The target is an AMIN domain-containing protein from Chloroflexota, shown here as what may be a single domain: MPPSSQELDAPEDNPNKEFFFPDLEELNISKLPPEEVRILKLAAEPYPDGTRVRINLDMTPYQMRPHLDMVLLNPQGKVIADVSIIEPMAWKQEFTVHLREARQDGEYKLAIRLFYPPRDEEDPKLFRLDIPVENTDFKELTFEISEGGA

The starting design is a 67-residue minibinder: SIYEIEIILPFKPTPETIIIYRFPDENGNLVEARFDPADYPDDVPVIVTLLDEDGNPVELQIIVRYR

Predicted complex (target, then binder):
Amino acid sequence: MPPSSQELDAPEDNPNKEFFFPDLEELNISKLPPEEVRILKLAAEPYPDGTRVRINLDMTPYQMRPHLDMVLLNPQGKVIADVSIIEPMAWKQEFTVHLREARQDGEYKLAIRLFYPPRDEEDPKLFRLDIPVENTDFKELTFEISEGGA
Amino acid sequence: SIYEIEIILPFKPTPETIIIYRFPDENGNLVEARFDPADYPDDVPVIVTLLDEDGNPVELQIIVRYR
Repeated sequence: MPPSSQELDAPEDNPNKEFFFPDLEELNISKLPPEEVRILKLAAEPYPDGTRVRINLDMTPYQMRPHLDMVLLNPQGKVIADVSIIEPMAWKQEFTVHLREARQDGEYKLAIRLFYPPRDEEDPKLFRLDIPVENTDFKELTFEISEGGA
Repeated sequence: SIYEIEIILPFKPTPETIIIYRFPDENGNLVEARFDPADYPDDVPVIVTLLDEDGNPVELQIIVRYR
């Protein structure tokens, strides 16, 4: 009997991999209130193939989990990726995104805002995104994609 | 062609975090993926099929790693 083609085969026999707790050092880190939370590191490193970029983001350890909106712009200023991270547990984030179109040389821009939207008064699990919120922090950088270098 | 997002986290059992990843496909149509990294196995590529804004299928590879 063939298995369903879309089922995941998770490594269920390795419980150490499936349950991580913060170590004691992280539990003792001084966490700061929303107004003190900053983006401490933002880095973008394109892959040698010119079609992907690795992004590193470090934030102030926080008492309350923020929202993050990140946009990646191509050399013409068109948004080619938009990533929202809603209430991350980890203040260190690393991810890789695809640049989308056929390889295009030039200067790319990465911009990220960190903010705390108010919660909905009728359902506190929801956020009032219709209310303008000032950024608690904002960072941007540029990086370059060029023909294979040598 | 297949699109990719890789996320690296220091630990797995977390309160719910939502990632919303939006990108244009090859035709310029918007694709949106909404997921919780905690629902994904460590270091196992998972291919999901999404619909773009016109209803066309787009494959995205999601990889979550813990370090």

The site centres on two target strands, I80 to I86 and K92 to H98, and the loop between them. The binder's first strand pairs with one through backbone hydrogen bonds, from E6 to target T96 and from I8 to target E94. Its second strand pairs with the other, joining I18, I20 and R22 to target I86, S84 and D82. The binder's connecting loop lies against target residues E87 to A90.

All structures and binding changes here are computed, not measured, and reflect how a structure prediction model rates each interface. Every mutant is made from, and compared with, the working design, meaning the best so far. Mutations are always in the binder.

What happens when E6Y and E16R are made together?

Prediction: The mutant ranks far lower than the start. E6 hydrogen-bonds to target T96 in addition to pairing with its backbone, while E16, in the loop, only grazes target R65 and E87. With both acids replaced, the model cannot place the binder reliably, and neither mutation can be singled out.

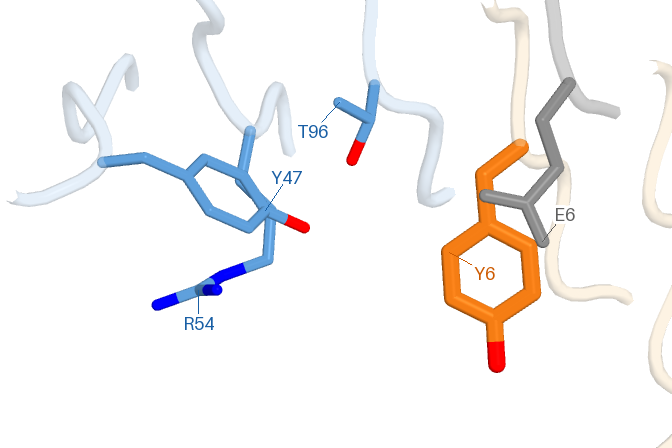
E6Y near target Y47, R54 and T96, with the old side chain in gray, the new one in orange and target residues in blue. The close-ups each come from a single predicted structure, whose polar contacts are dashed; a bond that most other predictions lack is treated as absent in the text.

How does R22M fare alongside V46M?

Prediction: This mutant is much less likely to bind, by the model, and has no dependable pose. R22 forms a salt bridge with target D82, which uncharged methionine cannot do. V46, in the fourth strand, has no consistent contact with the target, so the lost charge is the likelier cause.

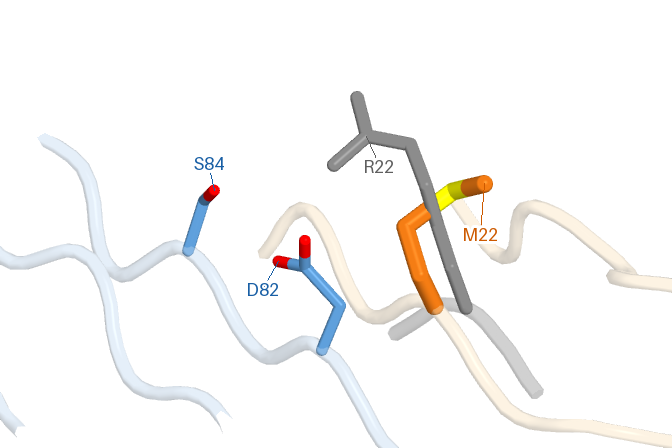
R22M, laid onto the earlier design's pose, beside target D82 and S84.

What does I5L do in the first strand?

Prediction: It comes out behind. I5 rests against target V97, whereas the leucine mutant has no clear placement. Isoleucine branches next to the backbone and generally favors strands more than leucine does, but the contacts do not establish a cause.

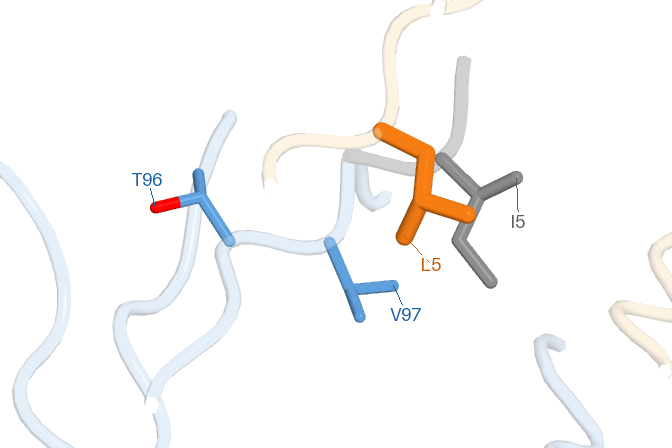
I5L with target T96 and V97.

What follows from combining E4Q with T17D?

Prediction: The pair is predicted to impair binding. E4, in the first strand, only brushes the target around H98, while T17 hydrogen-bonds to the backbone of target E87 and leans on target P88. The mutant's pose is uncertain. Aspartate may suit this spot poorly because it lacks a hydroxyl and brings negative charge near an acidic target residue.

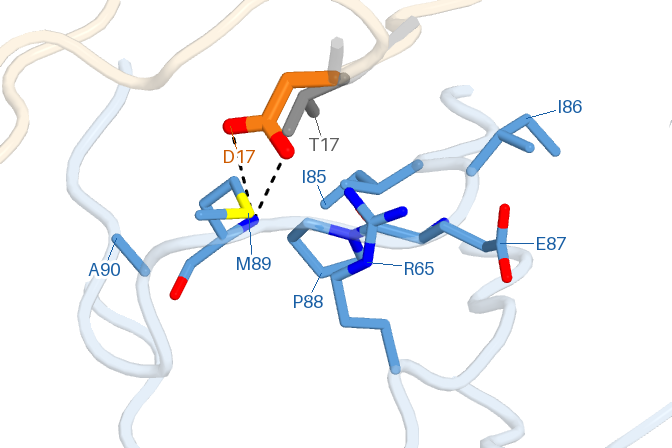
T17D among target R65 and residues I85 to A90.

And T17S on its own?

Prediction: Predicted affinity is higher, and T17S enters the working design. Serine keeps the hydrogen bond to the backbone of target E87 but gives up threonine's contact with target P88. The hydroxyl seems to be the useful part, and dropping the methyl group may let the binder's loop settle more comfortably.

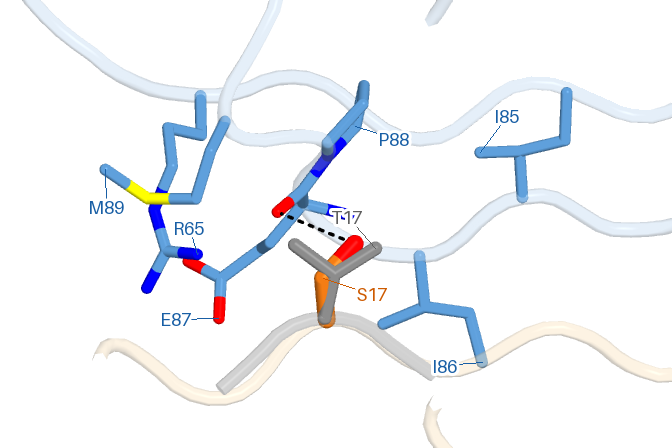
T17S with target R65, E87, P88 and their neighbours.

How does L9I compare?

Prediction: It ranks lower. Leucine and isoleucine alike make only glancing contact with target Q93 at the end of the binder's first strand, so the contacts leave the drop unexplained.

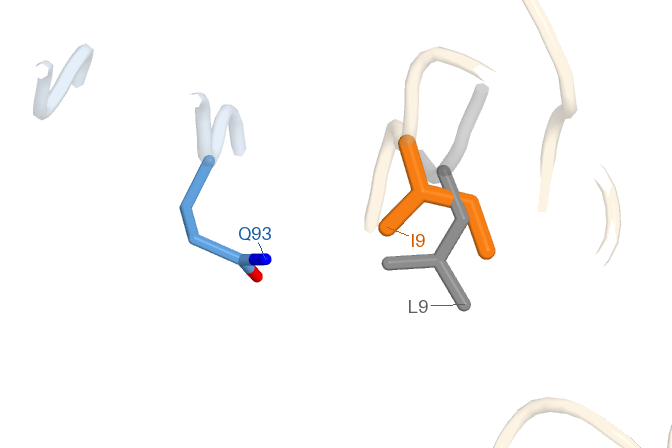
L9I beside target Q93.

What if the first strand takes two tyrosines, E4Y and E6Y?

Prediction: The mutant falls far behind. E4 lies lightly against target T96 to H98, and E6 hydrogen-bonds to target T96. After the exchange, the model finds no convincing arrangement. The rings may be too bulky or the acids may be missed, though the two positions cannot be separated here.

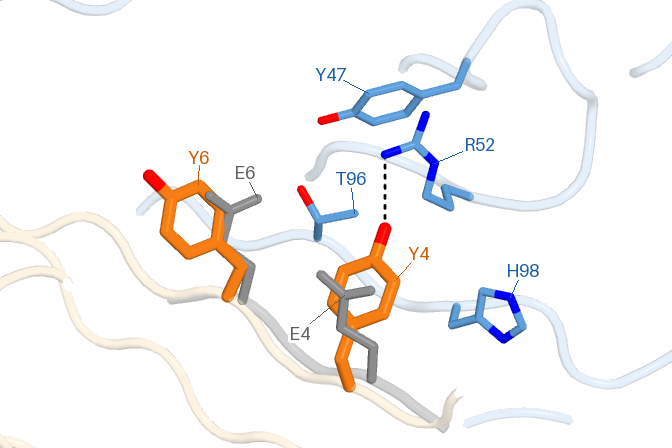
E4Y and E6Y with target Y47, R52, T96 and H98.

Where do I2E and F11I leave the design?

Prediction: Predicted affinity is much lower. Position 2 has no lasting contact with the target in either form. The F11 ring lies against target P22, M89 and A90, and isoleucine loses those contacts. This suggests that the loop needs a hydrophobic side chain with enough reach, although I2E may also contribute.

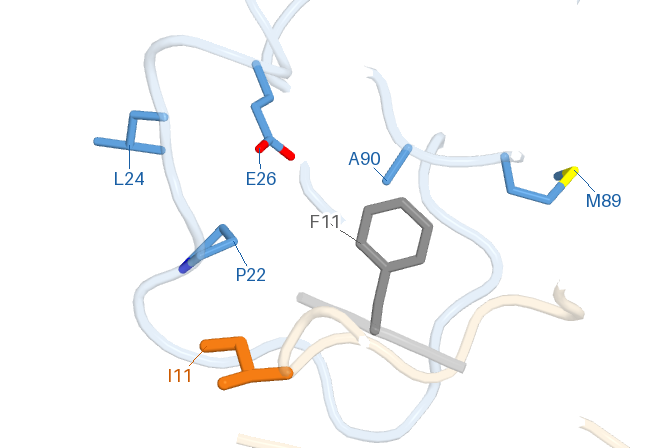
F11I with target P22, M89, A90 and nearby residues.

What is the effect of R22W?

Prediction: It is expected to impair binding severely. Besides pairing with the backbone of target D82, R22 makes a salt bridge to that residue and a hydrogen bond to target S84. The tryptophan mutant cannot be placed with confidence, plausibly because a rigid, neutral ring cannot replace arginine's flexible, charged tip.

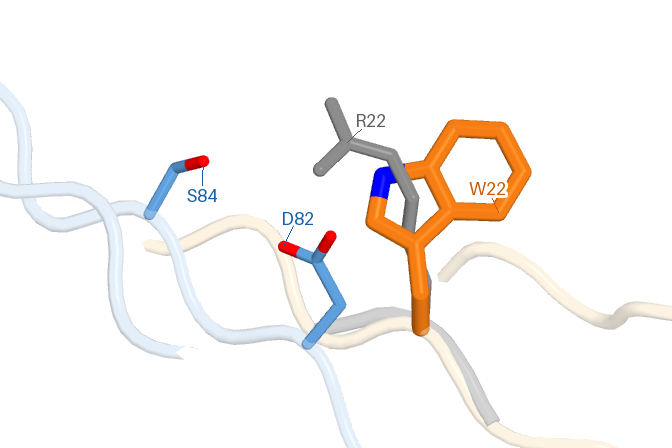
R22W, superimposed on the earlier design's pose, with target D82 and S84.

How about I8V with E26D?

Prediction: The ranking is about the same, and the working design stays. Valine preserves isoleucine's backbone pairing and packing with target E94. In a binder loop, E26 sits near the like charge of target E101, which the shorter aspartate only skims. Elsewhere, E6 loses its side-chain hydrogen bond to target T96, so small effects may cancel.

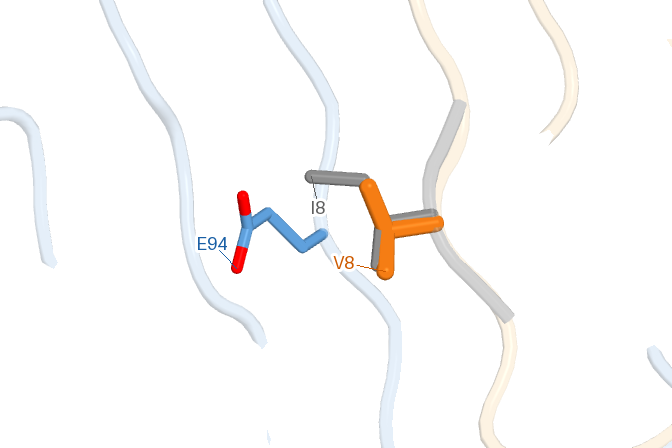
I8V against target E94.

What happens when I5L is paired with I8T?

Prediction: The mutant comes out far ahead, and both mutations are carried forward. L5 lightly contacts target T96 and V97, where I5 only grazes T96. T8 keeps the backbone pairing and packing with target E94. Along the strand, E4 and E6 gain hydrogen bonds to target H98, E6 gives up its side-chain bond to target T96, and L9 settles against target Q93.

Threonine retains a strand-favoring branched shape and may be a better, more polar neighbour for glutamate. Yet I8T is not tested alone, so the credit belongs to the pair, even though I5L by itself ranks lower in the starting design.

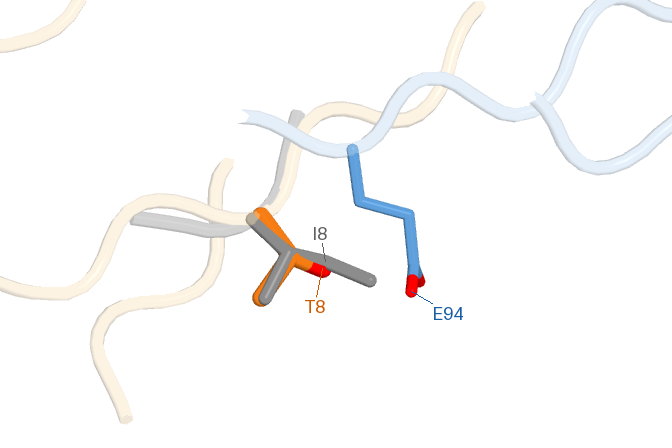
I8T against target E94.

What do P13S and I19L do together?

Prediction: They are predicted to improve binding, and both join the working design. S13 touches target M89 as proline does. In the second strand, L19 keeps the hydrophobic contact with target F95 and exchanges target I85 for V83.

The loop also rearranges: E16 gains hydrogen bonds to the backbone of target M89, and P10 reaches target K92. In return, F11 leaves target M89, S17 loses its bond to target E87, and I20 leaves target I86. Removing a proline may free the loop to refit, but neither mutation is isolated.

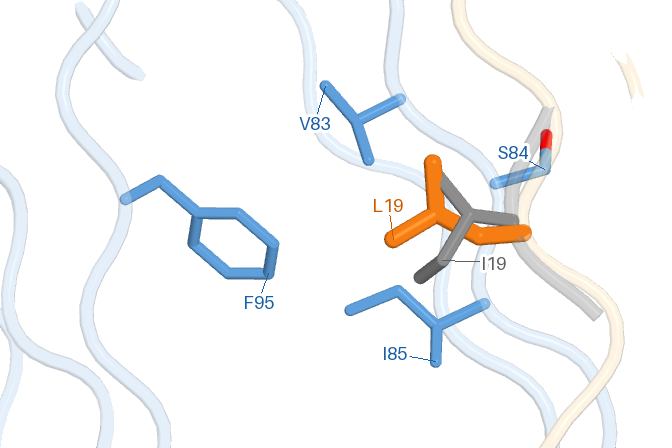
I19L among target V83, S84, I85 and F95.

How does the design respond to E4Q with P10E?

Prediction: It becomes far less likely to bind, by the model. Q4 retains the hydrogen bond and packing with target H98. P10 nestles against target A90 and K92, but glutamate scarcely reaches K92, and binder E16 loses its hold on target M89. E26 also approaches the like charge of target E101. Proline's rigidity may be what positions the loop.

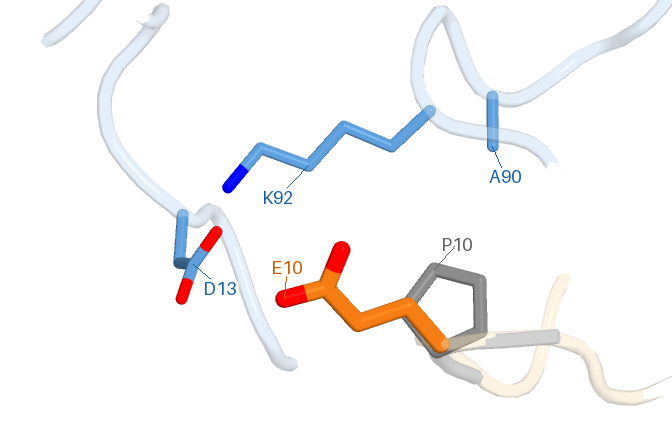
P10E with target D13, A90 and K92.

What about R22L?

Prediction: This mutant ranks far lower, with no trustworthy pose. Leucine can supply neither the salt bridge to target D82 nor the side-chain hydrogen bond to target S84. Taken with methionine and tryptophan, it suggests that hydrophobic bulk is no substitute for arginine's polar contacts.

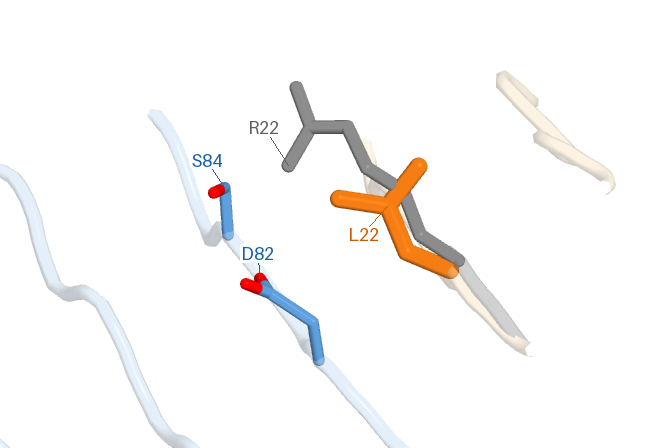
R22L, overlaid on the earlier design's pose, near target D82 and S84.

What comes of E6R together with E16D?

Prediction: Predicted affinity drops sharply. R6 keeps the backbone pairing and packing with target T96, but the binder shifts and E4 loses its hydrogen bond to target H98. E16 bonds to the backbone of target M89 and A90, whereas D16 merely brushes target R65 and E87. The charge reversal, the shorter loop side chain or both could be responsible.

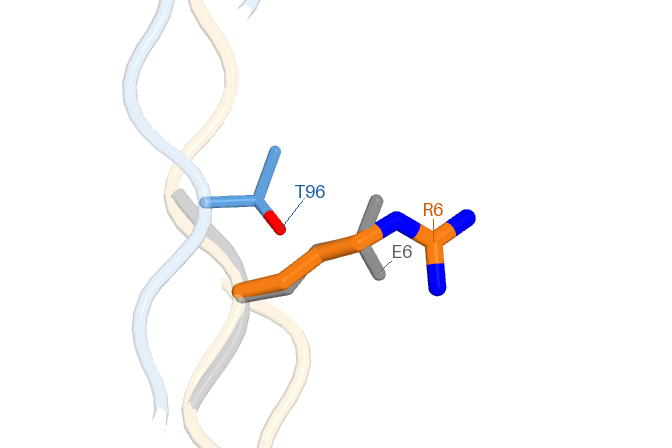
E6R beside target T96, with the old binder laid onto the new pose.

How do Y3Q and E16F fare?

Prediction: They come out far behind. Position 3 trades the ring's contact with target R100 for a hydrogen bond to the backbone of target H98. F16 loses glutamate's bonds to target M89 and A90 and only skims target R65, E87 and P88. P10 and S13 lose contacts too, although F11 regains target M89. A disturbed loop is a plausible cause, but Y3Q may share the blame.

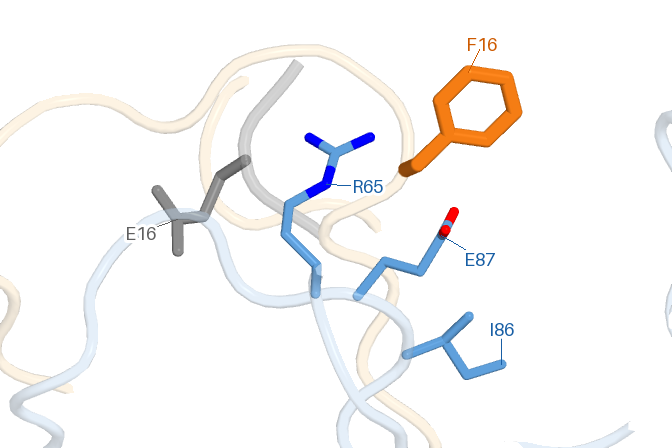
E16F near target R65, I86 and E87, with the old binder laid onto the new pose.

What does I7Y do in the middle of the first strand?

Prediction: It is predicted to impair binding greatly. I7 sits against target F95. Tyrosine keeps that contact, reaches target I85 and hydrogen-bonds to target Q93, and the binder's loop picks up new contacts. However, L9 leaves target Q93, P10 leaves target K92, and E16 loses its backbone pairing with target M89. The larger ring appears to gain its contacts at the expense of its neighbours' fit.

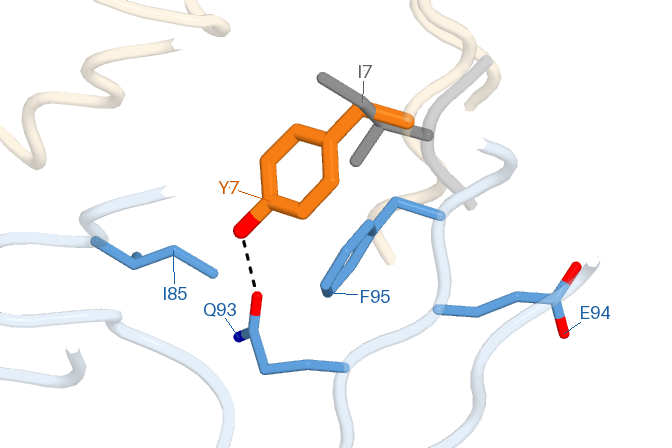
I7Y among target I85, Q93, E94 and F95.

What happens with E6D?

Prediction: The mutant ranks much lower. Aspartate keeps the charge and the backbone pairing with target T96, but loses glutamate's packing against that residue, while F11 regains target M89. Side-chain length therefore seems to matter here, even with the charge unchanged.

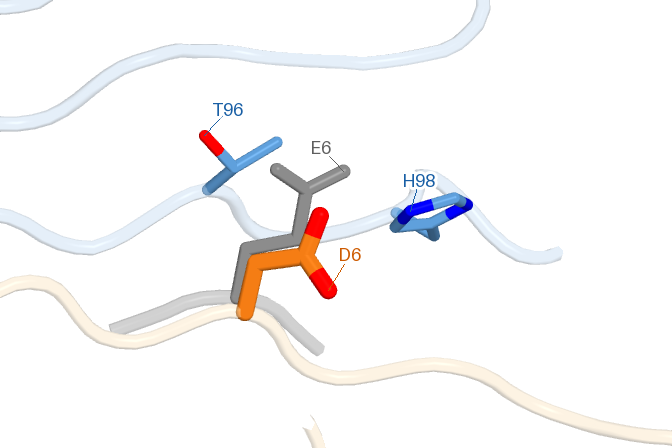
E6D with target T96 and H98.

How does E4Y with E16R compare?

Prediction: It is much less likely to bind, by the model. Y4 still leans on target H98 but lacks glutamate's hydrogen bond. R16 makes a backbone hydrogen bond to target R65 in place of the bonds to target M89 and A90. F11 and P15 gain contacts, while P10 leaves target K92 and S17 leaves target P88. Losing either glutamate's hydrogen bonds could account for the result.

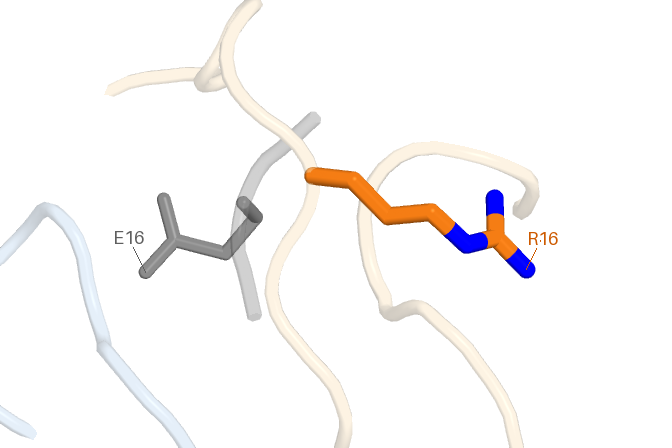
E16R, with the old binder laid onto the new pose and no target residue near enough to draw.

The best design overall carries I5L, I8T, P13S, T17S and I19L. It ranks far higher than the start and has a confidently predicted interface. Its sequence is: SIYELEITLPFKSTPESILIYRFPDENGNLVEARFDPADYPDDVPVIVTLLDEDGNPVELQIIVRYR

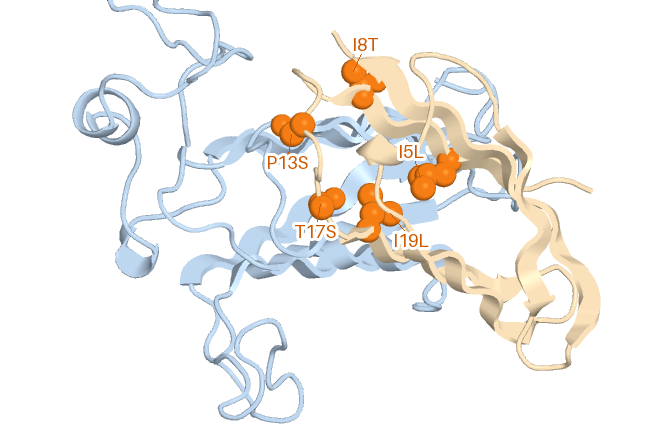
The whole final complex, with the target in pale blue, the binder in pale orange and side chains that differ from the start as orange spheres.

The predictions favor a binder that pairs its backbone with both target strands: positions 6 and 8 with target T96 and E94, and positions 18, 20 and 22 with target I86, S84 and D82. The clearest side-chain preferences are arginine at 22, for target D82 and S84, and glutamate at 6, long enough to lie against target T96. Medium-sized hydrophobic residues at 7 and 19 suit target F95, and glutamate at 4 offers a hydrogen bond to target H98. Leucine at 5 and threonine at 8 are favored as a pair, as are serine at 13 and leucine at 19.

In the binder's loop, the model prefers a small hydroxyl side chain at 17. Double mutants also point, less firmly, to proline at 10, phenylalanine at 11 and glutamate at 16 for fitting around target M89 and A90. The predictions argue against hydrophobic replacements at 22, a shorter acid at 6, tyrosine at 7, isoleucine at 9 and changes that pull E16 away from the target's backbone.